Student: The target is Gar1 from Methanococcaceae, a component of the H/ACA RNA-protein complex, and the binder is a nanobody.

Target sequence, possibly a single domain: MGVIILKKVKLLHRTPKGKLIGITSVQPQINSFVFFKDGKKKIGKIYDIFGPANKPYVKIIPLNDSTAESALKSQEAYISNEDKKRRNKRDSGKRFGKK

Starting nanobody: QVQLQESGGGLVQAGGSLTLSCAVSGLIDSVQAVGWFRQAPGKEREFVAAIVLVVGFAYYTDSVKGRFTISRDNAKNTVFLQMNSLKPEDTAVYYCAAIQGDNDEIIIRPDGFGYWGQGTQVTVSS

Computed backbone of the complex, before any changes:
């Protein structure tokens, strides 16, 4: 199995352009996906990282405005190095081509 | 500081189902994740599934996807492994194991599990 890394981010507010701003205690990677606490629904993707190295801020491109508002209400989210889609992609090959 | 106790193992026919339980005690607030591993005779212990306790993220080895489901009941400090469509190759001693740490960064890797139960035997007959 590969290494799975989850990093907690606290969601703070939106920018005028509609992006989410969050804060972490651990340096994430740009282009990592961000998930709701349930681990199933995607919030968006890390676009930029700024601020102190020990308490970095992240700018997140949300999937859409409704998702961004739900994420702010939730306040906490998780950055994953693994793309947590609906499980359809991992299992679709078994059902695809059924004879 | 963290204790794990498996239960629910036994003998089952191929195609059958079994639910394993892992009771977690001790410094439970420090546990990031609980996983299941298995070891068949003469083989190395292998990862089966893991769940992140604070958020419910679940991960599976390929050979059990679609057949096994890991879940948690945080109120009872218990993690479950529901095993469906069991095959003879699922025969093994099943161990639950835990990763200790805070929830700011959760790292799941086989050598990161520092606390282990004693194991429960699962035998799947043809």
């Amino acid at each position: 199995m590969g290494v799975i890394i989850l990093k907690k981010v606290k969601l703070l507010h939106r920018t005028p352009k509609g992006k989410l701003i969050g804060i972490t205690s651990v340096q994430p990677q740009i282009n990592s996906f961000v998930f709701f606490k349930d681990g199933k629904k995607k919030i968006g993707k890390i676009y930029d990282i700024f601020g102190p190295a020990n308490k970095p801020y992240v700018k997140i491109i949300p999937l859409n405005d409704s998702t961004a508002e739900s994420a702010l209400k939730s306040q906490e989210a998780y950055i994953s190095n693994e793309d947590k889609k609906r499980r359809n992609k991992r299992d679709s090959g078994k059902r695809f081509g059924k004879k | 500081q963290v204790q794990l106790q498996e239960s629910g193992g036994g003998l089952v026919q191929a195609g059958g189902s079994l639910t394993l339980s892992c009771a977690v005690s001790g410094l439970i607030d420090s546990v990031q994740a609980v996983g299941w591993f298995r070891q068949a005779p003469g083989k190395e212990r292998e990862f089966v599934a893991a769940i992140v306790l604070v958020v419910g993220f679940a991960y599976y080895t390929d050979s059990v996807k679609g057949r096994f489901t890991i879940s948690r009941d945080n109120a009872k400090n218990t993690v479950f492994l529901q095993m469906n469509s069991l095959k003879p190759e699922d025969t093994a001693v099943y161990y639950c194991a835990a990763i200790q740490g805070d929830n700011d960064e959760i790292i799941i890797r086989p050598d990161g599990f520092g606390y282990w139960g004693q194991g429960t035997q699962v035998t799947v007959s043809s």

Where is the site?

Tutor: It centres on the target's N-terminal stretch, Met1 to Lys8, with nearby Ser25, Val26, Phe35 to Gly39 and Tyr78. The nanobody's CDR3 pairs with that stretch through backbone hydrogen bonds, while CDR2 rests against target Ile4, Leu6 and the region around Lys37. Numbering is sequential along each chain, not by an antibody scheme. All structures and outcomes here come from modelling, with no experiment behind them.

Student: Each trial changes the best nanobody so far, the incumbent. What does p.Val55Gln/p.Glu105Tyr/p.Ile106Glu do?

Tutor: Predicted binding is much weaker. Originally, binder Val55 lies against target Lys37 and Tyr78, Glu105 forms a salt bridge with target Lys7, and Ile106 pairs with the backbone of target Leu6. The variant has no reliable placement, so I cannot tell which change is responsible.

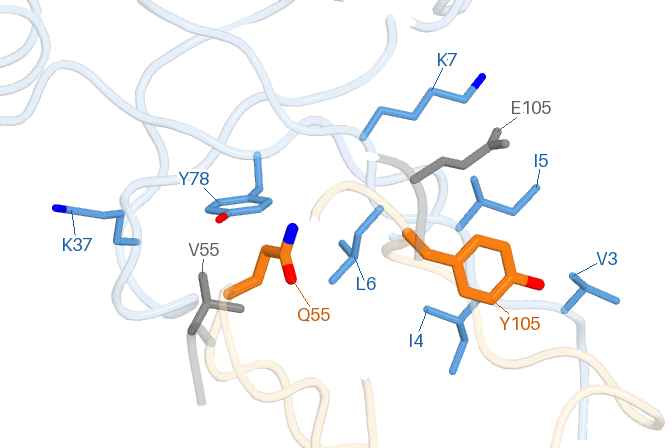
Changes p.Glu105Tyr and p.Val55Gln, overlaid on the earlier pose near target Lys7, Lys37 and Tyr78, with old side chains gray, new ones orange and target residues blue. Each close-up shows one of several predicted models, with close polar atoms joined by dashes; the text goes by what most predictions agree on, which may be fewer bonds.

Student: What about p.Val55Asn/p.Tyr59Phe/p.Ile108Val?

Tutor: It scores far below the incumbent. Binder Asn55 leaves target Lys37 and Tyr78 for Asp38 and Gly39, making a backbone hydrogen bond to the latter. Binder Phe59 and Val108 keep their predecessors' contacts, but Glu105 loses target Lys7. The new bond may be poor compensation for leaving the tyrosine ring.

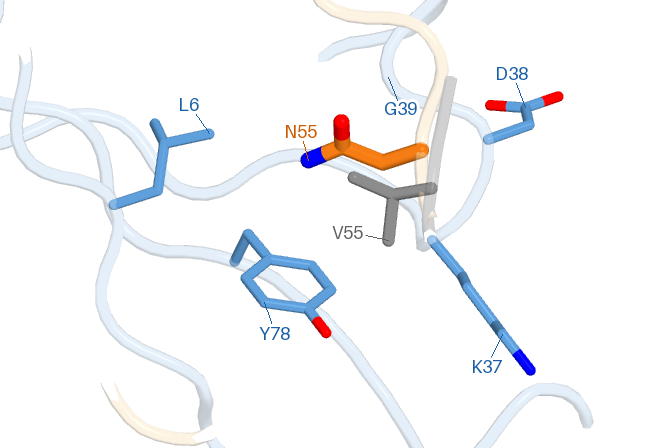
Change p.Val55Asn, with target Lys37, Asp38, Gly39 and Tyr78.

Student: And p.Val55Ser/p.Ala58Thr/p.Asn103Asp?

Tutor: Predicted binding is far weaker, and the model finds no convincing pose. Binder Ala58 has no stable target contact and Asn103 only grazes target Lys8 and Tyr78. That makes the polar replacement of the well-packed Val55 a suspect, though it is not isolated.

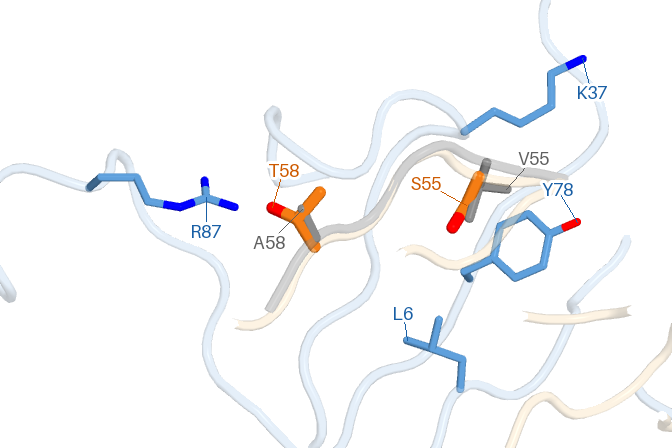
Changes p.Val55Ser and p.Ala58Thr, overlaid on the earlier pose near target Leu6, Lys37 and Tyr78.

Student: How does p.Glu105Ile/p.Ile106Glu fare?

Tutor: It scores far below the starting design. Binder Ile105 keeps target Val26 but gives up Ile5 and Lys7. Glu106 retains the backbone bond to target Leu6, yet sets a charge against that hydrophobic residue, which is plausibly costly. Binder Asp104 also loses its backbone bond to target Lys8, and Ile107 loses target Ile5, suggesting looser strand pairing.

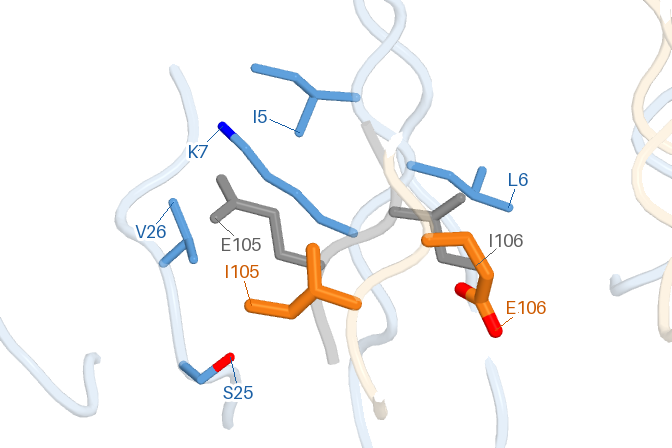
Changes p.Glu105Ile and p.Ile106Glu, with target Ile5, Leu6, Lys7 and Val26.

Student: What happens with p.Phe57Ile/p.Tyr59Trp/p.Ile108Asp?

Tutor: Predicted binding is much weaker, with no dependable pose. In the incumbent, binder Phe57 covers target Leu6, Phe35, Asp38 and Gly39, Tyr59 meets target Ile4, and Ile108 lies against target Met1. Shrinking one side chain, enlarging another and charging the third could each disturb this largely nonpolar fit.

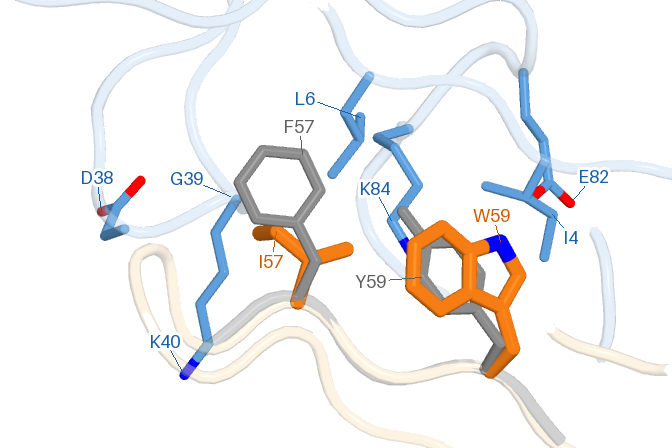
Changes p.Phe57Ile and p.Tyr59Trp, overlaid on the earlier pose near target Ile4, Leu6 and Gly39.

Student: And p.Val52Thr/p.Ala58Thr/p.Asn103Asp?

Tutor: This scores below the incumbent. Binder Thr52 still touches target Leu6, and Thr58 makes no lasting contact. Asp103 gains a salt bridge to target Lys8, but the bridges from binder Asp104 and Glu105 disappear. The added acid seems to compete with its neighbour for the lysine.

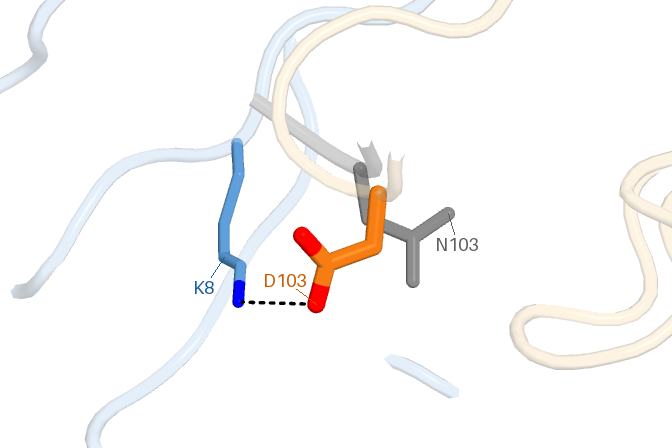
Change p.Asn103Asp, with target Lys8.

Student: What does p.Ala58Thr/p.Asp104Asn give?

Tutor: Predicted binding is stronger, so this becomes the incumbent. Binder Asn104 keeps the backbone bond to target Lys8 while losing the salt bridge there and the hydrogen bond to target Ser25. Glu105 loses its bridge too, and Thr58 remains without a steady partner. The contacts do not explain the gain, but they suggest those bridges are dispensable.

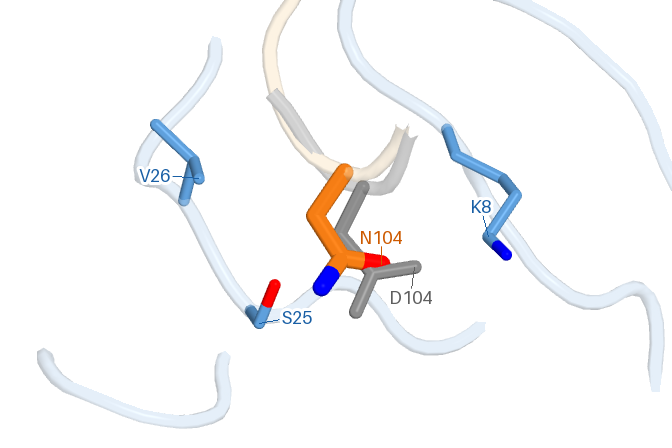
Change p.Asp104Asn, with target Lys8, Ser25 and Val26.

Student: From there, what about p.Val55Ser/p.Asn104Asp/p.Glu105Val?

Tutor: It scores far below the new incumbent. Binder Asp104 regains its bridge to target Lys8, while Val105 keeps target Val26 but loses Ile5 and Lys7. Ser55 still reaches target Lys37 and Tyr78, although a hydroxyl may suit the lysine's carbon chain and the aromatic ring less well than valine does.

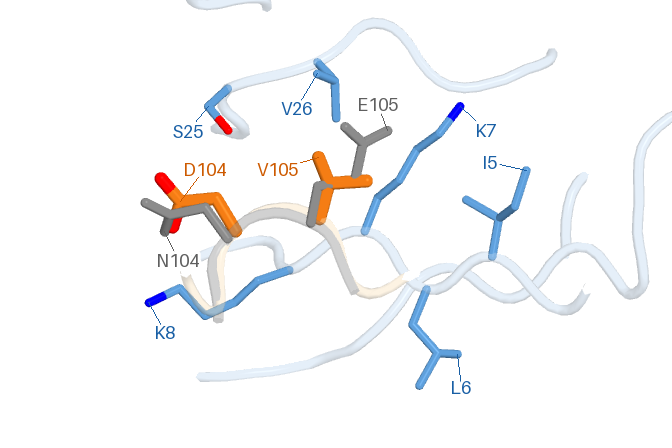
Changes p.Asn104Asp and p.Glu105Val, with target Ile5, Lys7, Lys8 and Val26.

Student: And p.Val55Gln/p.Gly56His/p.Asn104Lys?

Tutor: Predicted binding is far weaker, and the placement is uncertain. Binder Gly56 normally makes a backbone hydrogen bond with target Lys37, where histidine might crowd the loop. Lys104 would put a positive charge beside target Lys8, and position 55 again turns polar. Any of these could contribute.

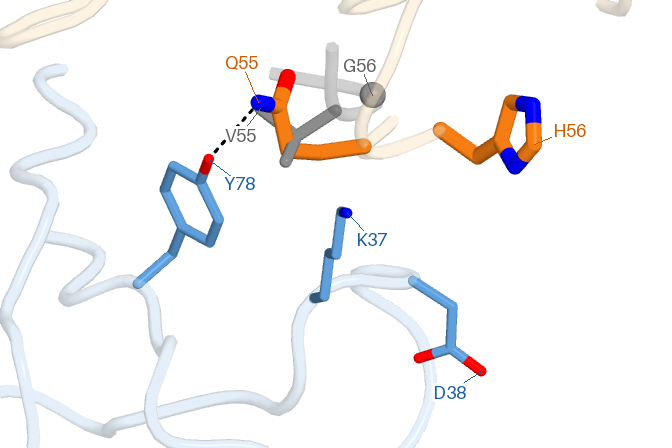
Changes p.Val55Gln and p.Gly56His, with target Lys37, Asp38 and Tyr78.

Student: How about p.Phe57Ile/p.Ile107Leu/p.Arg109His?

Tutor: The variant scores far below the incumbent and has no trustworthy pose. Binder Ile107 ordinarily meets target Ile5, and Arg109 meets target Val3. Phe57 spans a broad patch from target Leu6 to Tyr78, which isoleucine probably cannot cover, though the accompanying changes blur the cause.

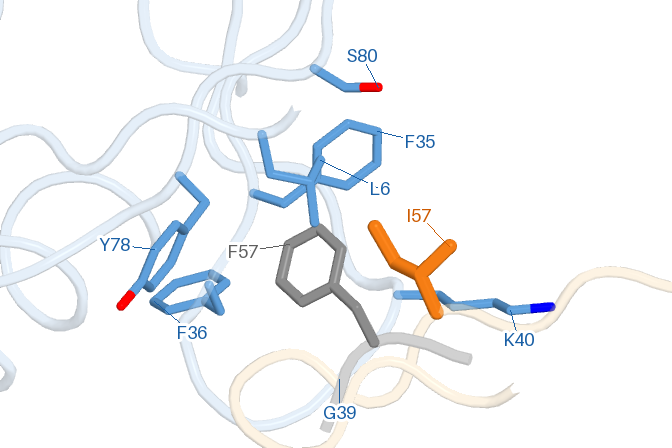
Change p.Phe57Ile, with target Leu6, Phe35, Gly39 and Tyr78.

Student: What comes of p.Val54Trp/p.Asn104Asp/p.Ile106Trp?

Tutor: Much weaker predicted binding, again without a settled pose. Binder Val54 only brushes target Lys37 and Tyr78, while positions 104 and 106 pair with the target's backbone at Lys8 and Leu6. Tryptophan's bulk may obstruct either the loop or that pairing.

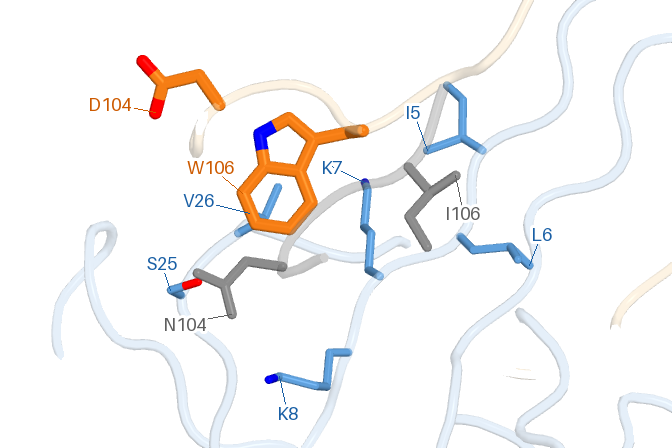
Changes p.Ile106Trp and p.Asn104Asp, overlaid on the earlier pose near target Leu6, Lys7 and Lys8.

Student: And p.Val54Asp/p.Val55Ala/p.Glu105Val?

Tutor: This scores above the incumbent and replaces it. Binder Asp54 remains at the fringe, Ala55 keeps target Tyr78 while releasing Lys37, and Val105 retains only target Val26. Small nonpolar side chains may suit both contacts. Val105 also appears in a losing combination, however, and no single change can take the credit.

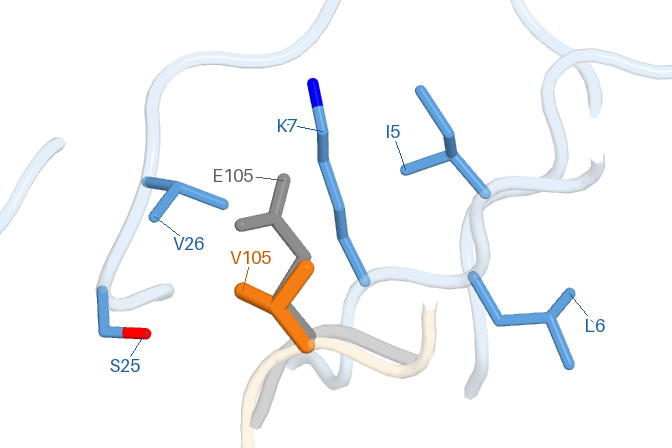
Change p.Glu105Val, with target Ile5, Lys7 and Val26.

Student: What about p.Asp29Ser/p.Ala33Val in CDR1?

Tutor: Predicted binding is essentially unchanged, and the incumbent stays. Neither binder position holds a steady target contact before or after, which fits the lack of effect.

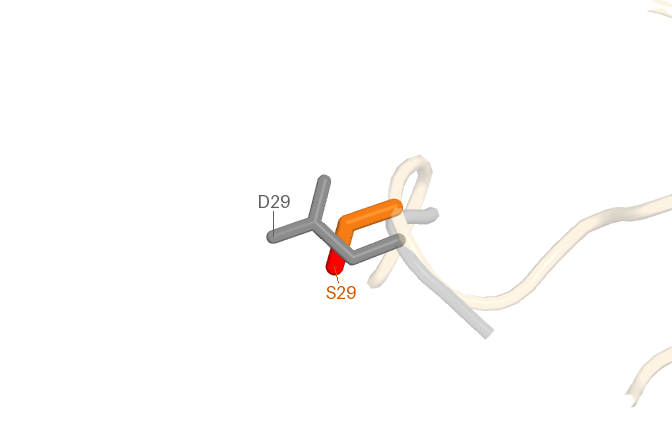
Change p.Asp29Ser, with no target residue near enough to draw.

Student: And p.Asn104Asp/p.Pro110Glu?

Tutor: It scores about level with the incumbent and is not kept. Binder Asp104 adds a hydrogen bond to target Ser25. Glu110 lies against target Met1 as proline does, and also bonds to its backbone. Exposed polar groups already bond to water, which may be why these additions bring no net benefit.

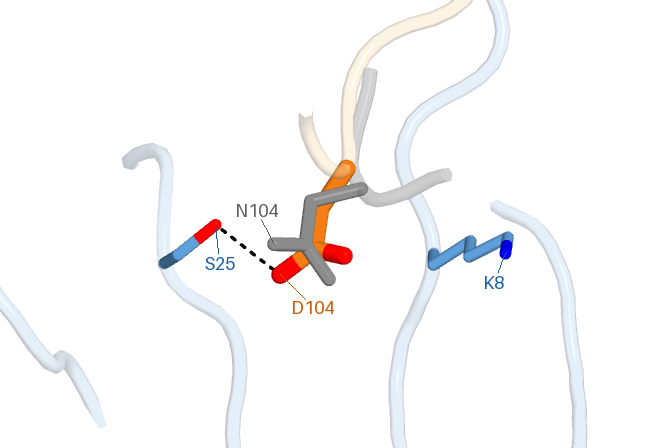
Change p.Asn104Asp, with target Lys8 and Ser25.

Student: What does p.Ala55Pro/p.Asn104Asp do?

Tutor: Predicted binding is much weaker. Binder Pro55 touches target Lys37 as well as Tyr78, and Asp104 again bonds to target Ser25, but binder Gly56 loses its backbone bond to target Lys37. Since Asp104 is tolerated in the previous trial, proline is the likelier cause, perhaps by constraining the loop.

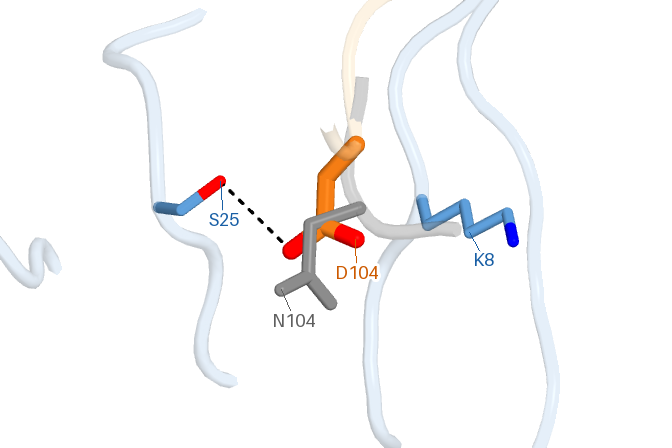
Change p.Asn104Asp, shown beside target Lys8 and Ser25.

Student: How does p.Phe57Trp/p.Tyr59Ile/p.Arg109Lys compare?

Tutor: It scores far below the incumbent. Binder Trp57 keeps the phenylalanine's partners and adds target Asp38, while Ile59 and Lys109 keep target Ile4 and Val3, respectively. But the pose moves: binder Gly56 loses its backbone bond and Asp54 approaches the like-charged target Glu76. The larger ring may displace CDR2.

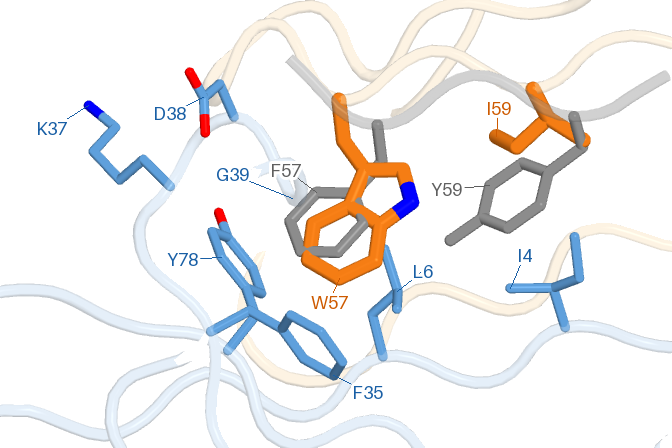
Changes p.Phe57Trp and p.Tyr59Ile, with target Ile4, Leu6, Phe35, Asp38 and Tyr78.

Student: And p.Asp54Glu/p.Asn104Ser/p.Ile107Leu?

Tutor: Predicted binding is far weaker. The longer binder Glu54 comes close to target Glu76, where repulsion is likely. Ser104 bonds to target Ser25 but lacks the backbone bond to Lys8. Leu107 settles against target Val3, which isoleucine only grazes, apparently without making up for the rest.

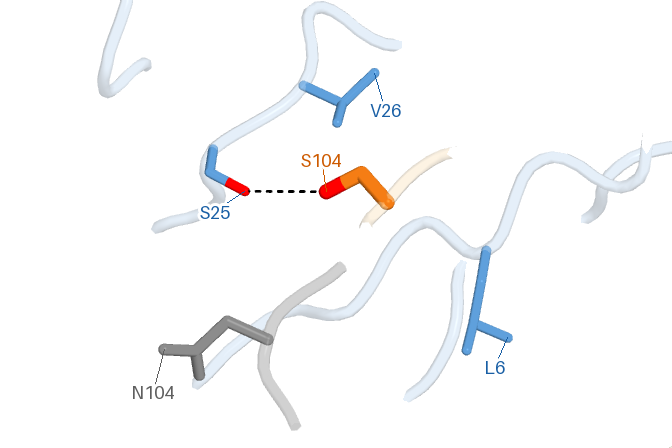
Change p.Asn104Ser near target Leu6, Ser25 and Val26, with the old binder overlaid on the new pose.

Student: What about p.Ala55Ser/p.Phe57Ile/p.Ile108Arg?

Tutor: It scores far below the incumbent, with no credible placement. Position 55 turns polar beside target Tyr78, and position 57 loses its ring. Arginine also replaces binder Ile108, which lies against target Met1 and Ile4, nonpolar neighbours that probably disfavor a charge.

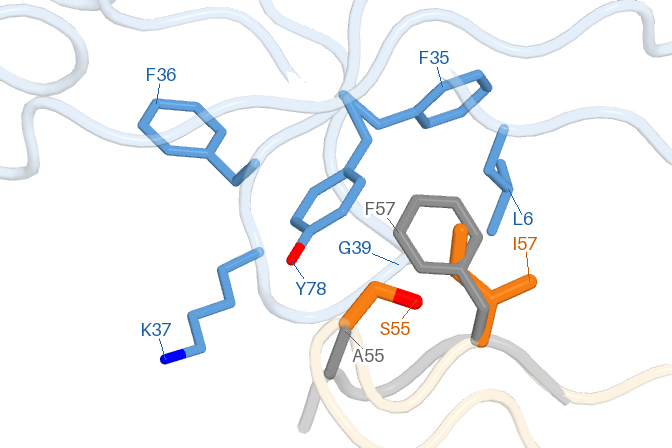
Changes p.Phe57Ile and p.Ala55Ser, overlaid on the earlier pose near target Leu6, Phe35 and Tyr78.

Student: And p.Leu53Arg/p.Asn103Pro/p.Ile107Val?

Tutor: Predicted binding is stronger, and this becomes the incumbent. Binder Arg53 has no steady target partner, Pro103 only skims target Lys8, and Val107 skims target Val3, Ile4 and Ile5, all as before. The contacts offer no explanation. Proline might preorganize CDR3, but that is conjecture.

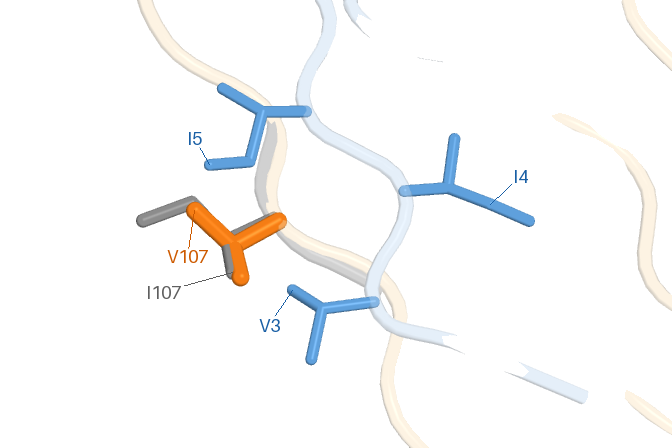
Change p.Ile107Val, with target Val3, Ile4 and Ile5.

Student: Which design is best overall?

Tutor: That one. It carries p.Leu53Arg/p.Val54Asp/p.Val55Ala/p.Ala58Thr/p.Asn103Pro/p.Asp104Asn/p.Glu105Val/p.Ile107Val and scores far above the start, with a confidently modelled interface.

Final nanobody: QVQLQESGGGLVQAGGSLTLSCAVSGLIDSVQAVGWFRQAPGKEREFVAAIVRDAGFTYYTDSVKGRFTISRDNAKNTVFLQMNSLKPEDTAVYYCAAIQGDPNVIVIRPDGFGYWGQGTQVTVSS

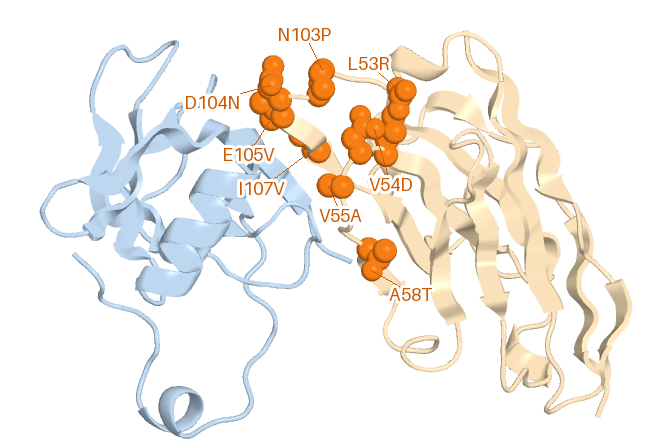
The final complex, with the target pale blue, the binder pale orange and side chains differing from the start as orange spheres.

Student: So what does this target want from a binder?

Tutor: The predictions favor backbone pairing flanked by close nonpolar packing. Binder Asn104, Ile106 and Ile108 bond to the backbone of target Lys8, Leu6 and Ile4, while Gly56 bonds to that of target Lys37. Binder Phe57 covers target Leu6, Phe35, Gly39 and Tyr78, and alanine or valine at 55 suits target Tyr78. Binder Tyr59 meets target Ile4, Val105 meets target Val26, Arg109 meets target Val3, and Phe47, Ile108 and Pro110 surround target Met1. Salt bridges to the target's lysines appear optional.

Because changes come in groups, the cautions are inferences. The predictions disfavor polar residues or proline at binder position 55, isoleucine or tryptophan at 57, charge or extra bulk at 106, charge at 108, and an acid at 54 that reaches target Glu76.